Biochemist: The target is a HicB family protein from Lachnospiraceae.

Target sequence: MPRVNLSLNEAVYGDLKAEADDKGISVNNLVYSILKDRYCYNGFDILVEFENLKREARAQKGYFSLHALPTFQNLEKKLENTGYPESAAQVRARLGRMFQDAVEKNLVWDIDRAVTVDQDENEVAKTAARAAVYESKLSDAMKGEQFAGVFME

Starting minibinder: SIKEEIEETLEEMYEIIEANPSLEGFIKDVEVLRESFKKMPESQYEKFYKILQKIAKVLEKMAKEAQ

A model of the two together, with the target as the first chain:
């Protein structure tokens, strides 16, 4: 994959960083999205899909994987006839890395990467079918019917 | 400041729960909210505050209904 190295002044970088932090993504992924939008891939916007993914994840109770969420399941259909240069599998991998980074940076503050304990009593990341497992930090009760819509923004 | 508004809202949630034993199960959730606030970047404060205000309203409603 070709790479481009850019030197940015502090004001431009600051604005990029602020927008990236607000969206819960890296500066690199924000710049990538802006460049892809510039060349028009017929309405497919990975940042819109990332917002949908975060919303779906925040609606989950307990343990979940990203592969179970509608955004991941529907990517083939959403990419159909867009001319988007990445496959559904590549987009899933990118969204997965974006989500994990957002969790690690506390930009998706109500979710953790789930952990389990190995044979040496060390905490290790939990996986199911080779996919990362996440966990809501909030109780099932706070994700219940009385709080419907609170976390769907 | 938005930071002060967040801190006041979290305190309000504790007060609602302390006054209403049926809501005791939410104490851990409020602790998660407070710990998450300590770790999140300031860019998230406005969104977080809106969520907190909604949670506080739901807790108040539940407290009144528990009377």
């Amino acid at each position: 994959m070709p790479r481009v190295n850019l030197s940015l002044n502090e004001a431009v970088y600051g604005d990029l960083k602020a927008e990236a932090d607000d969206k819960g993504i890296s500066v690199n992924n924000l710049v990538y999205s802006i460049l892809k939008d510039r060349y028009c891939y017929n309405g497919f916007d990975i940042l819109v899909e990332f917002e949908n993914l975060k919303r779906e994840a925040r609606a989950q109770k307990g343990y979940f994987s990203l592969h179970a969420l509608p955004t991941f399941q529907n990517l083939e259909k959403k990419l159909e006839n867009t001319g988007y240069p990445e496959s559904a599998a590549q987009v899933r991998a990118r969204l997965g890395r974006m989500f994990q980074d957002a969790v690690e940076k506390n930009l998706v503050w109500d979710i953790d990467r789930a952990v389990t304990v190995d044979q040496d009593e060390n905490e290790v990341a939990k996986t199911a079918a080779r996919a990362a497992v996440y966990e809501s930090k909030l109780s099932d009760a706070m994700k219940g019917e009385q709080f419907a819509g609170v976390f769907m923004e | 400041s938005i930071k002060e508004e967040i801190e006041e809202t979290l305190e309000e949630m504790y007060e609602i729960i302390e006054a209403n034993p049926s809501l005791e199960g939410f104490i851990k959730d409020v602790e998660v909210l407070r710990e998450s606030f300590k770790k999140m970047p300031e860019s998230q404060y406005e969104k977080f505050y809106k969520i907190l205000q909604k949670i506080a309203k739901v807790l108040e409603k539940m407290a009144k209904e528990a009377q």

Structural biologist: Every structure and outcome here is a computed estimate of what may happen, and none is measured.

Biochemist: The first step edits the binder with D29H+L33F+P41M+V58Q. What happens?

Structural biologist: It ranks far worse, so the start remains the incumbent. Originally, D29 in binder helix 2 hydrogen-bonds to target S139, L33 meets target W109, loop residue P41 touches target N106 and L107, and V58 in helix 3 meets target Q146 and F147. The variant cannot be placed reliably, so its contacts are unknown.

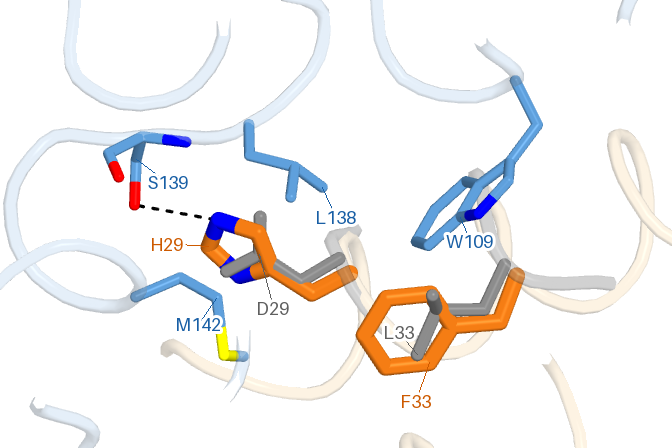
D29H and L33F near target W109, L138, S139 and M142, with old side chains gray, new ones orange and target residues blue. Here and below, any dashes link polar atoms that lie close in one sampled model; some don't hold up in repeat predictions, and the text doesn't count them.

Biochemist: What about D29E+L33A+Q44S+I51P?

Structural biologist: The calculation heavily disfavors it. Binder E29 keeps the bonds to target S139, and A33 still reaches target W109. However, the shorter S44 loses the hydrogen bond to target D21's backbone, and P51 loses contact with W109. Proline may also distort helix 3.

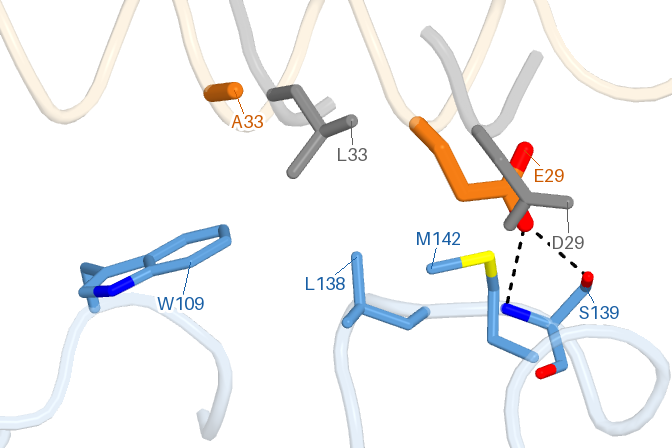
D29E and L33A beside target W109, L138, S139 and M142.

Biochemist: And G25K+R34M+S36A?

Structural biologist: Predicted binding is about unchanged, and the incumbent stays. In helix 2, K25 gains contact with target A141, while position 34 remains uninvolved. A36 still touches target W109 but cannot make serine's hydrogen bond to its backbone, suggesting that bond is dispensable.

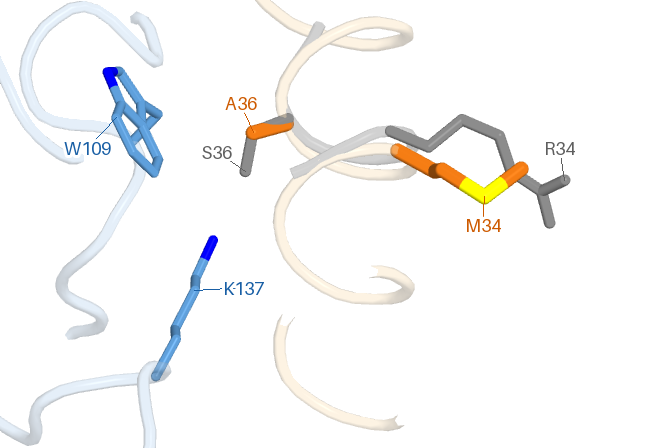
S36A and R34M with target W109 and K137.

Biochemist: How does V32E+P41I+M62N fare?

Structural biologist: It is far inferior by the score, with no dependable placement. Binder V32 normally lies against target K137 and L138, and M62 against target Q146 and F147. Making both polar could weaken that packing, though the loop also loses its rigid proline.

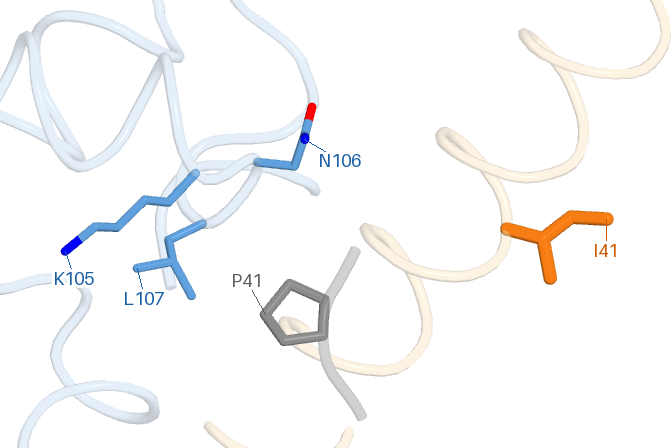
P41I near target K105, N106 and L107, with the variant laid onto the earlier pose.

Biochemist: Next is F26W+D29E+P41L+F48Y.

Structural biologist: Predicted binding is much weaker, and the pose is uncertain. In the incumbent, F26 in helix 2 covers target A141, M142 and F147, while F48 in helix 3 meets target W109. The larger rings might fit poorly, but the other two edits could equally be responsible.

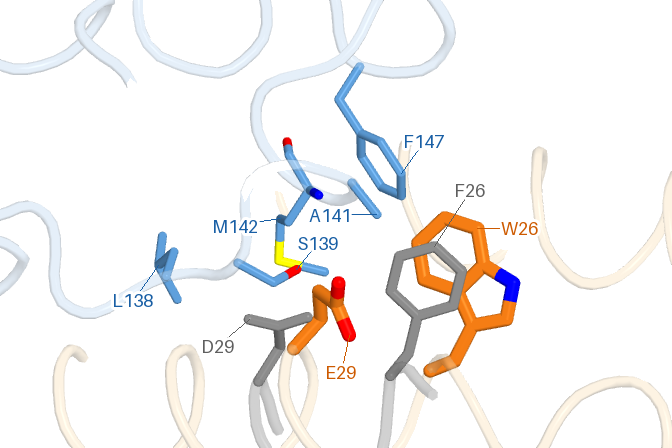
D29E and F26W overlaid on the earlier pose, near target L138, S139, A141, M142 and F147.

Biochemist: What does F26Y+M40E+I55N+L59G do?

Structural biologist: It ranks much worse and finds no convincing position. Binder M40, in the loop, normally touches target W109, and I55 in helix 3 fits against target M142, V150 and F151. Polar replacements probably suit these greasy surfaces badly, and glycine may loosen the helix.

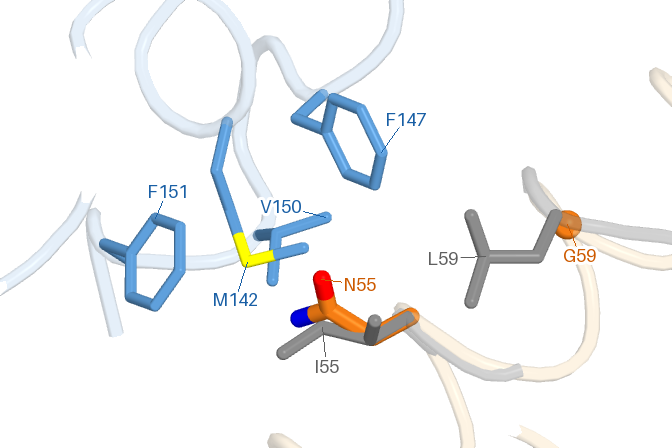
I55N and L59G superimposed on the earlier pose, with target M142, F147, V150 and F151.

Biochemist: And G25K+I51V+V58I?

Structural biologist: The ranking is essentially level, so nothing carries forward. Binder V51 retains target W109 and F151, and I58 retains target Q146 and F147. K25 makes no lasting contact this time. Exchanging similar branched hydrophobic residues seems tolerated at these two helix 3 positions.

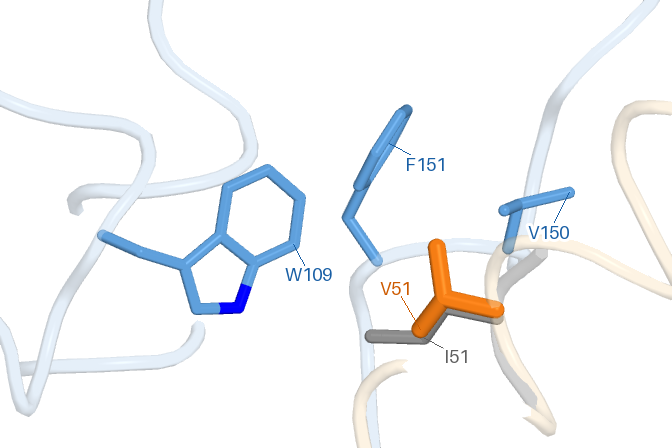
I51V beside target W109, V150 and F151.

Biochemist: What comes of D29M+V32F+I55L?

Structural biologist: This is strongly disfavored by the calculation. Binder M29 reaches target M142 and F147 but gives up the hydrogen bonds to target S139. F32 trades target L138 for W109 and M142, while L55 trades M142 for F147. The new hydrophobic contacts apparently fail to compensate for those lost.

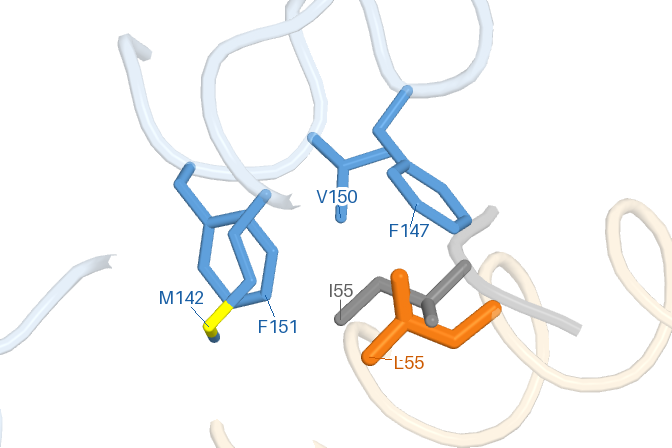
I55L among target M142, F147, V150 and F151.

Biochemist: How about M13L+I55A+A56L+V58F?

Structural biologist: Predicted binding is weaker. Binder positions 13 and 56 make no regular target contact either way. The small A55 loses target V150 and F151 and only grazes M142, while F58 moves from target Q146 and F147 to A141 and M142. The hydrophobic patch is probably less well filled.

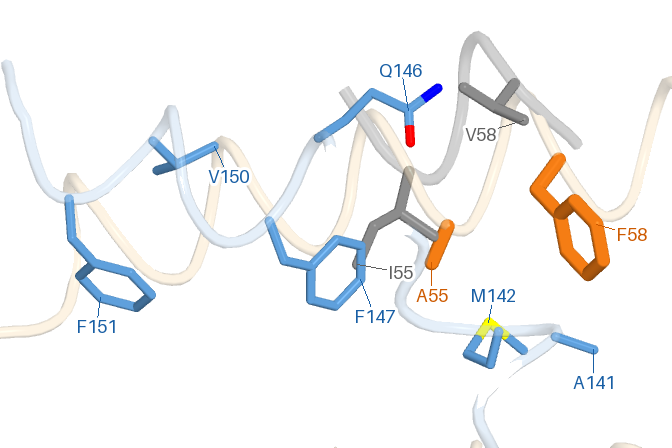
V58F and I55A with target A141, M142, Q146, F147, V150 and F151.

Biochemist: Then M40Y+Q44M+K47R+F48L?

Structural biologist: It is inferior by the score. Binder Y40 still meets target W109, and R47 preserves the salt bridge to target D22. But M44 loses the hydrogen bond to target D21, and L48 no longer reaches W109. Either loss could matter.

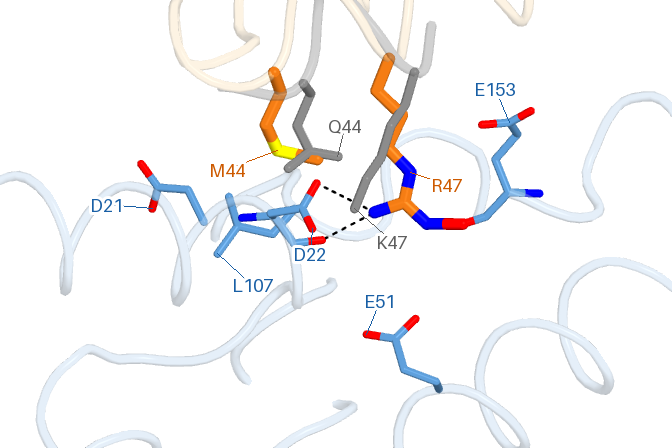
Q44M and K47R near target D21, D22, E51, L107 and E153.

Biochemist: What about Q44H+I51S+I55L+M62Y?

Structural biologist: The calculation disfavors it by a wide margin and gives no trustworthy pose. All four edits alter the contact face of helix 3. Serine may be too small to replace binder I51 against target W109 and F151, but no single cause can be separated out.

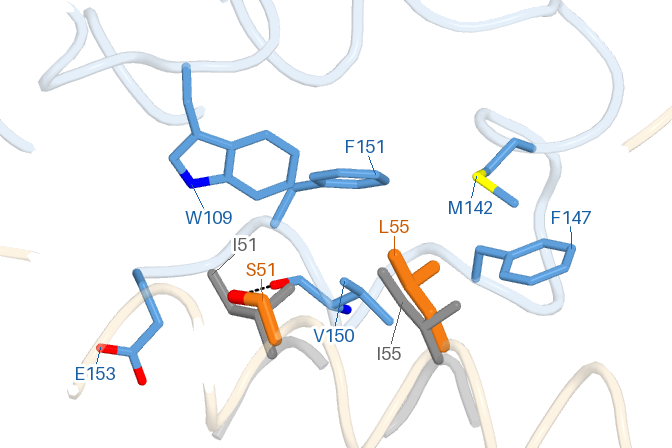
I55L and I51S with target W109, M142, F147, V150, F151 and E153.

Biochemist: And D29S+L33K+L59Y?

Structural biologist: It ranks far worse, again without a reliable placement. Serine removes the carboxylate that binds target S139, lysine puts a charge where leucine meets target W109, and tyrosine adds bulk where leucine only brushes target F147. Any of these might be costly.

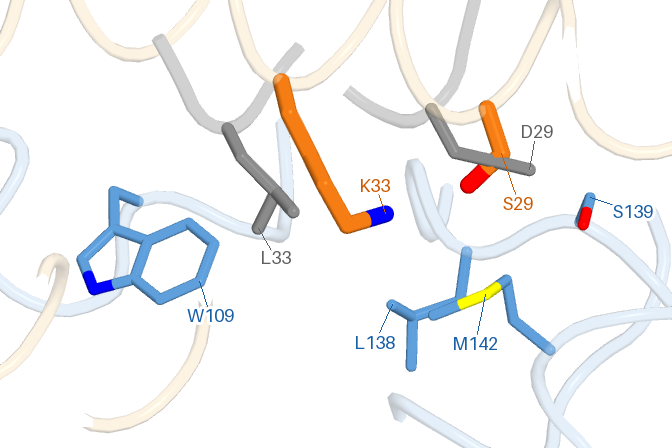
D29S and L33K near target W109, L138, S139 and M142.

Biochemist: How does L33M+S36A+I51Q do?

Structural biologist: It is favored by the calculation and becomes the incumbent. The flexible M33 reaches target M142 as well as W109, and A36 still touches W109. Binder Q51 hydrogen-bonds to W109 while lying against target V150 and F151, so glutamine seems to supply both a polar tip and useful packing. Binder K54 gains a bond to target G149's backbone, although K47 loses its salt bridge to target D22. No edit earns the credit alone.

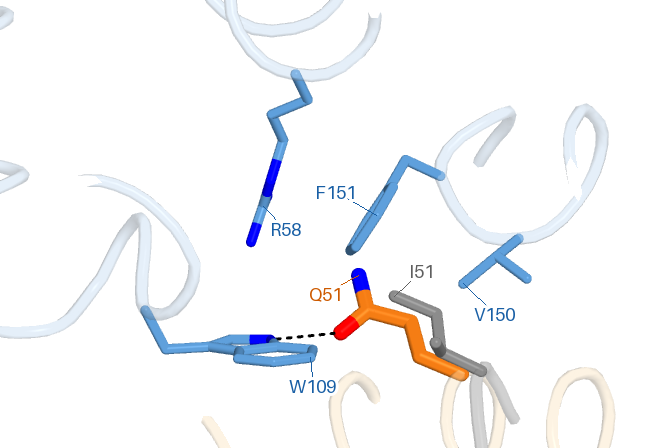
I51Q with target R58, W109, V150 and F151.

Biochemist: On that design, what does M33Y+M40H+P41D+Q44Y give?

Structural biologist: Weaker predicted binding. Binder Y33 swaps target M142 for L138, H40 adds a hydrogen bond to target N106's backbone, and Y44 keeps target L107. However, D41 loses proline's contact with L107, and binder K54 loses its bond to G149. These losses may outweigh the new bond.

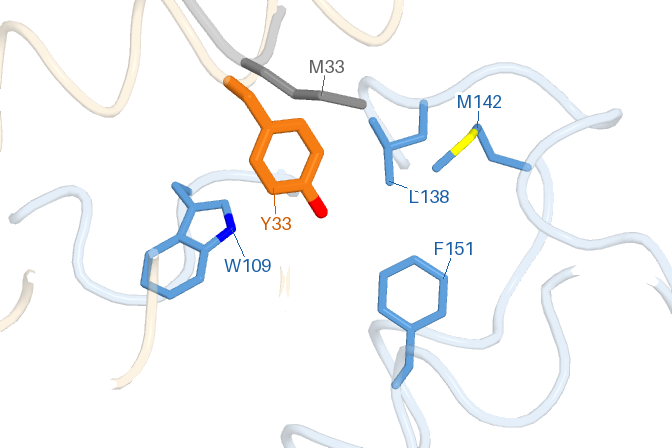
M33Y beside target W109, L138, M142 and F151.

Biochemist: And K39D+F48D+I55M?

Structural biologist: It is far inferior by the score. Binder D39, in helix 2, all but loses target N106, while M55 trades target F147 for W109 and F151. D48 hydrogen-bonds to W109, but replacing a hydrophobic ring with a charge there probably costs more than the bond returns.

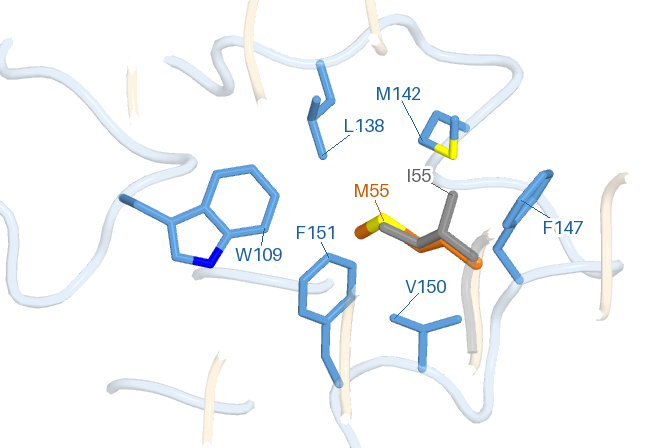
I55M among target W109, L138, M142, F147, V150 and F151.

Biochemist: What happens with F26E+F37L+Y49L+K50R?

Structural biologist: It ranks better and takes over as the incumbent. Binder R50, in helix 3, forms a salt bridge with target E153, where lysine had no lasting contact. Positions 37 and 49 stay off the interface. E26 gives up phenylalanine's packing and only skims target S139, A141 and M142. The salt bridge may help, but the contacts don't explain why losing that ring is tolerated.

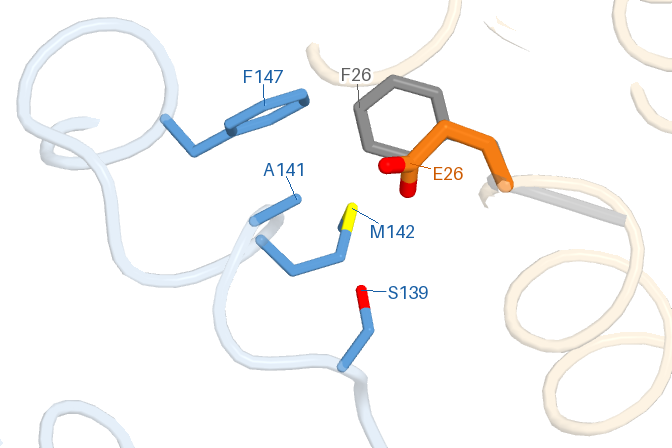
F26E near target S139, A141, M142 and F147.

Biochemist: From there, E26D+A36W+F48M+R50E?

Structural biologist: Predicted binding is much weaker, so these edits are dropped. Binder E50 loses the salt bridge and may repel target E153, M48 scarcely reaches target W109, and D26 remains marginal. W36 spreads over target N106, V108, W109 and D110, but its bulk may disturb the fit, since binder Q51 loses target F151 and K54 loses its bond to G149.

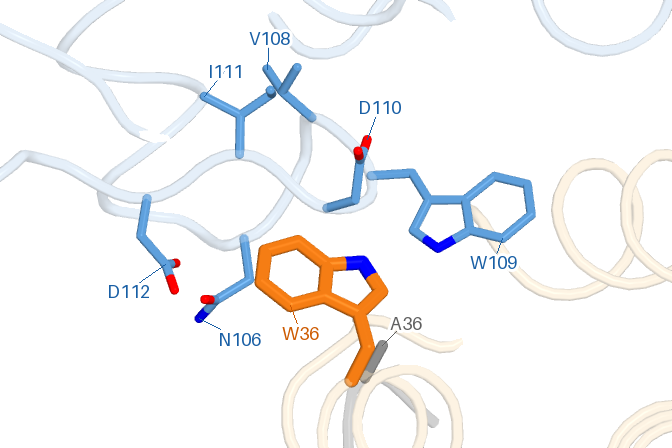
A36W with target N106, V108, W109, D110, I111 and D112.

Biochemist: Which design is best overall?

Structural biologist: The one carrying L33M+S36A+I51Q and F26E+F37L+Y49L+K50R. It ranks better than the start, and its interface is confidently predicted.

Final sequence: SIKEEIEETLEEMYEIIEANPSLEGEIKDVEVMREALKKMPESQYEKFLRQLQKIAKVLEKMAKEAQ

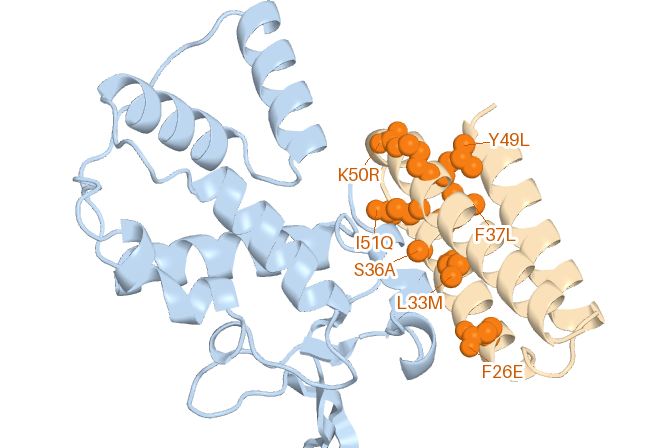
The final complex, with the target pale blue, the binder pale orange and side chains that differ from the start as orange spheres.

Biochemist: So what does this target want from a binder?

Structural biologist: The predictions favor surrounding target W109 with hydrophobic side chains: binder V32, M33, a small A36, M40 and an aromatic F48. Binder I55 covers target M142 and V150, a branched residue at 58 and M62 meet target F147, and P41 rests against target L107.

The favored polar contacts pair binder D29 with target S139, Q44 with D21's backbone, Q51 with W109, K54 with the backbone of G149 and M152, and R50 with E153. The ring at binder position 26 and the hydroxyl at 36 appear optional.

Because edits come in groups, the warnings are tentative. The predictions disfavor designs that replace binder D29, P41, Q44, F48 or I55, put proline in helix 3, introduce charge into the packing around target W109, or place an acid opposite target E153.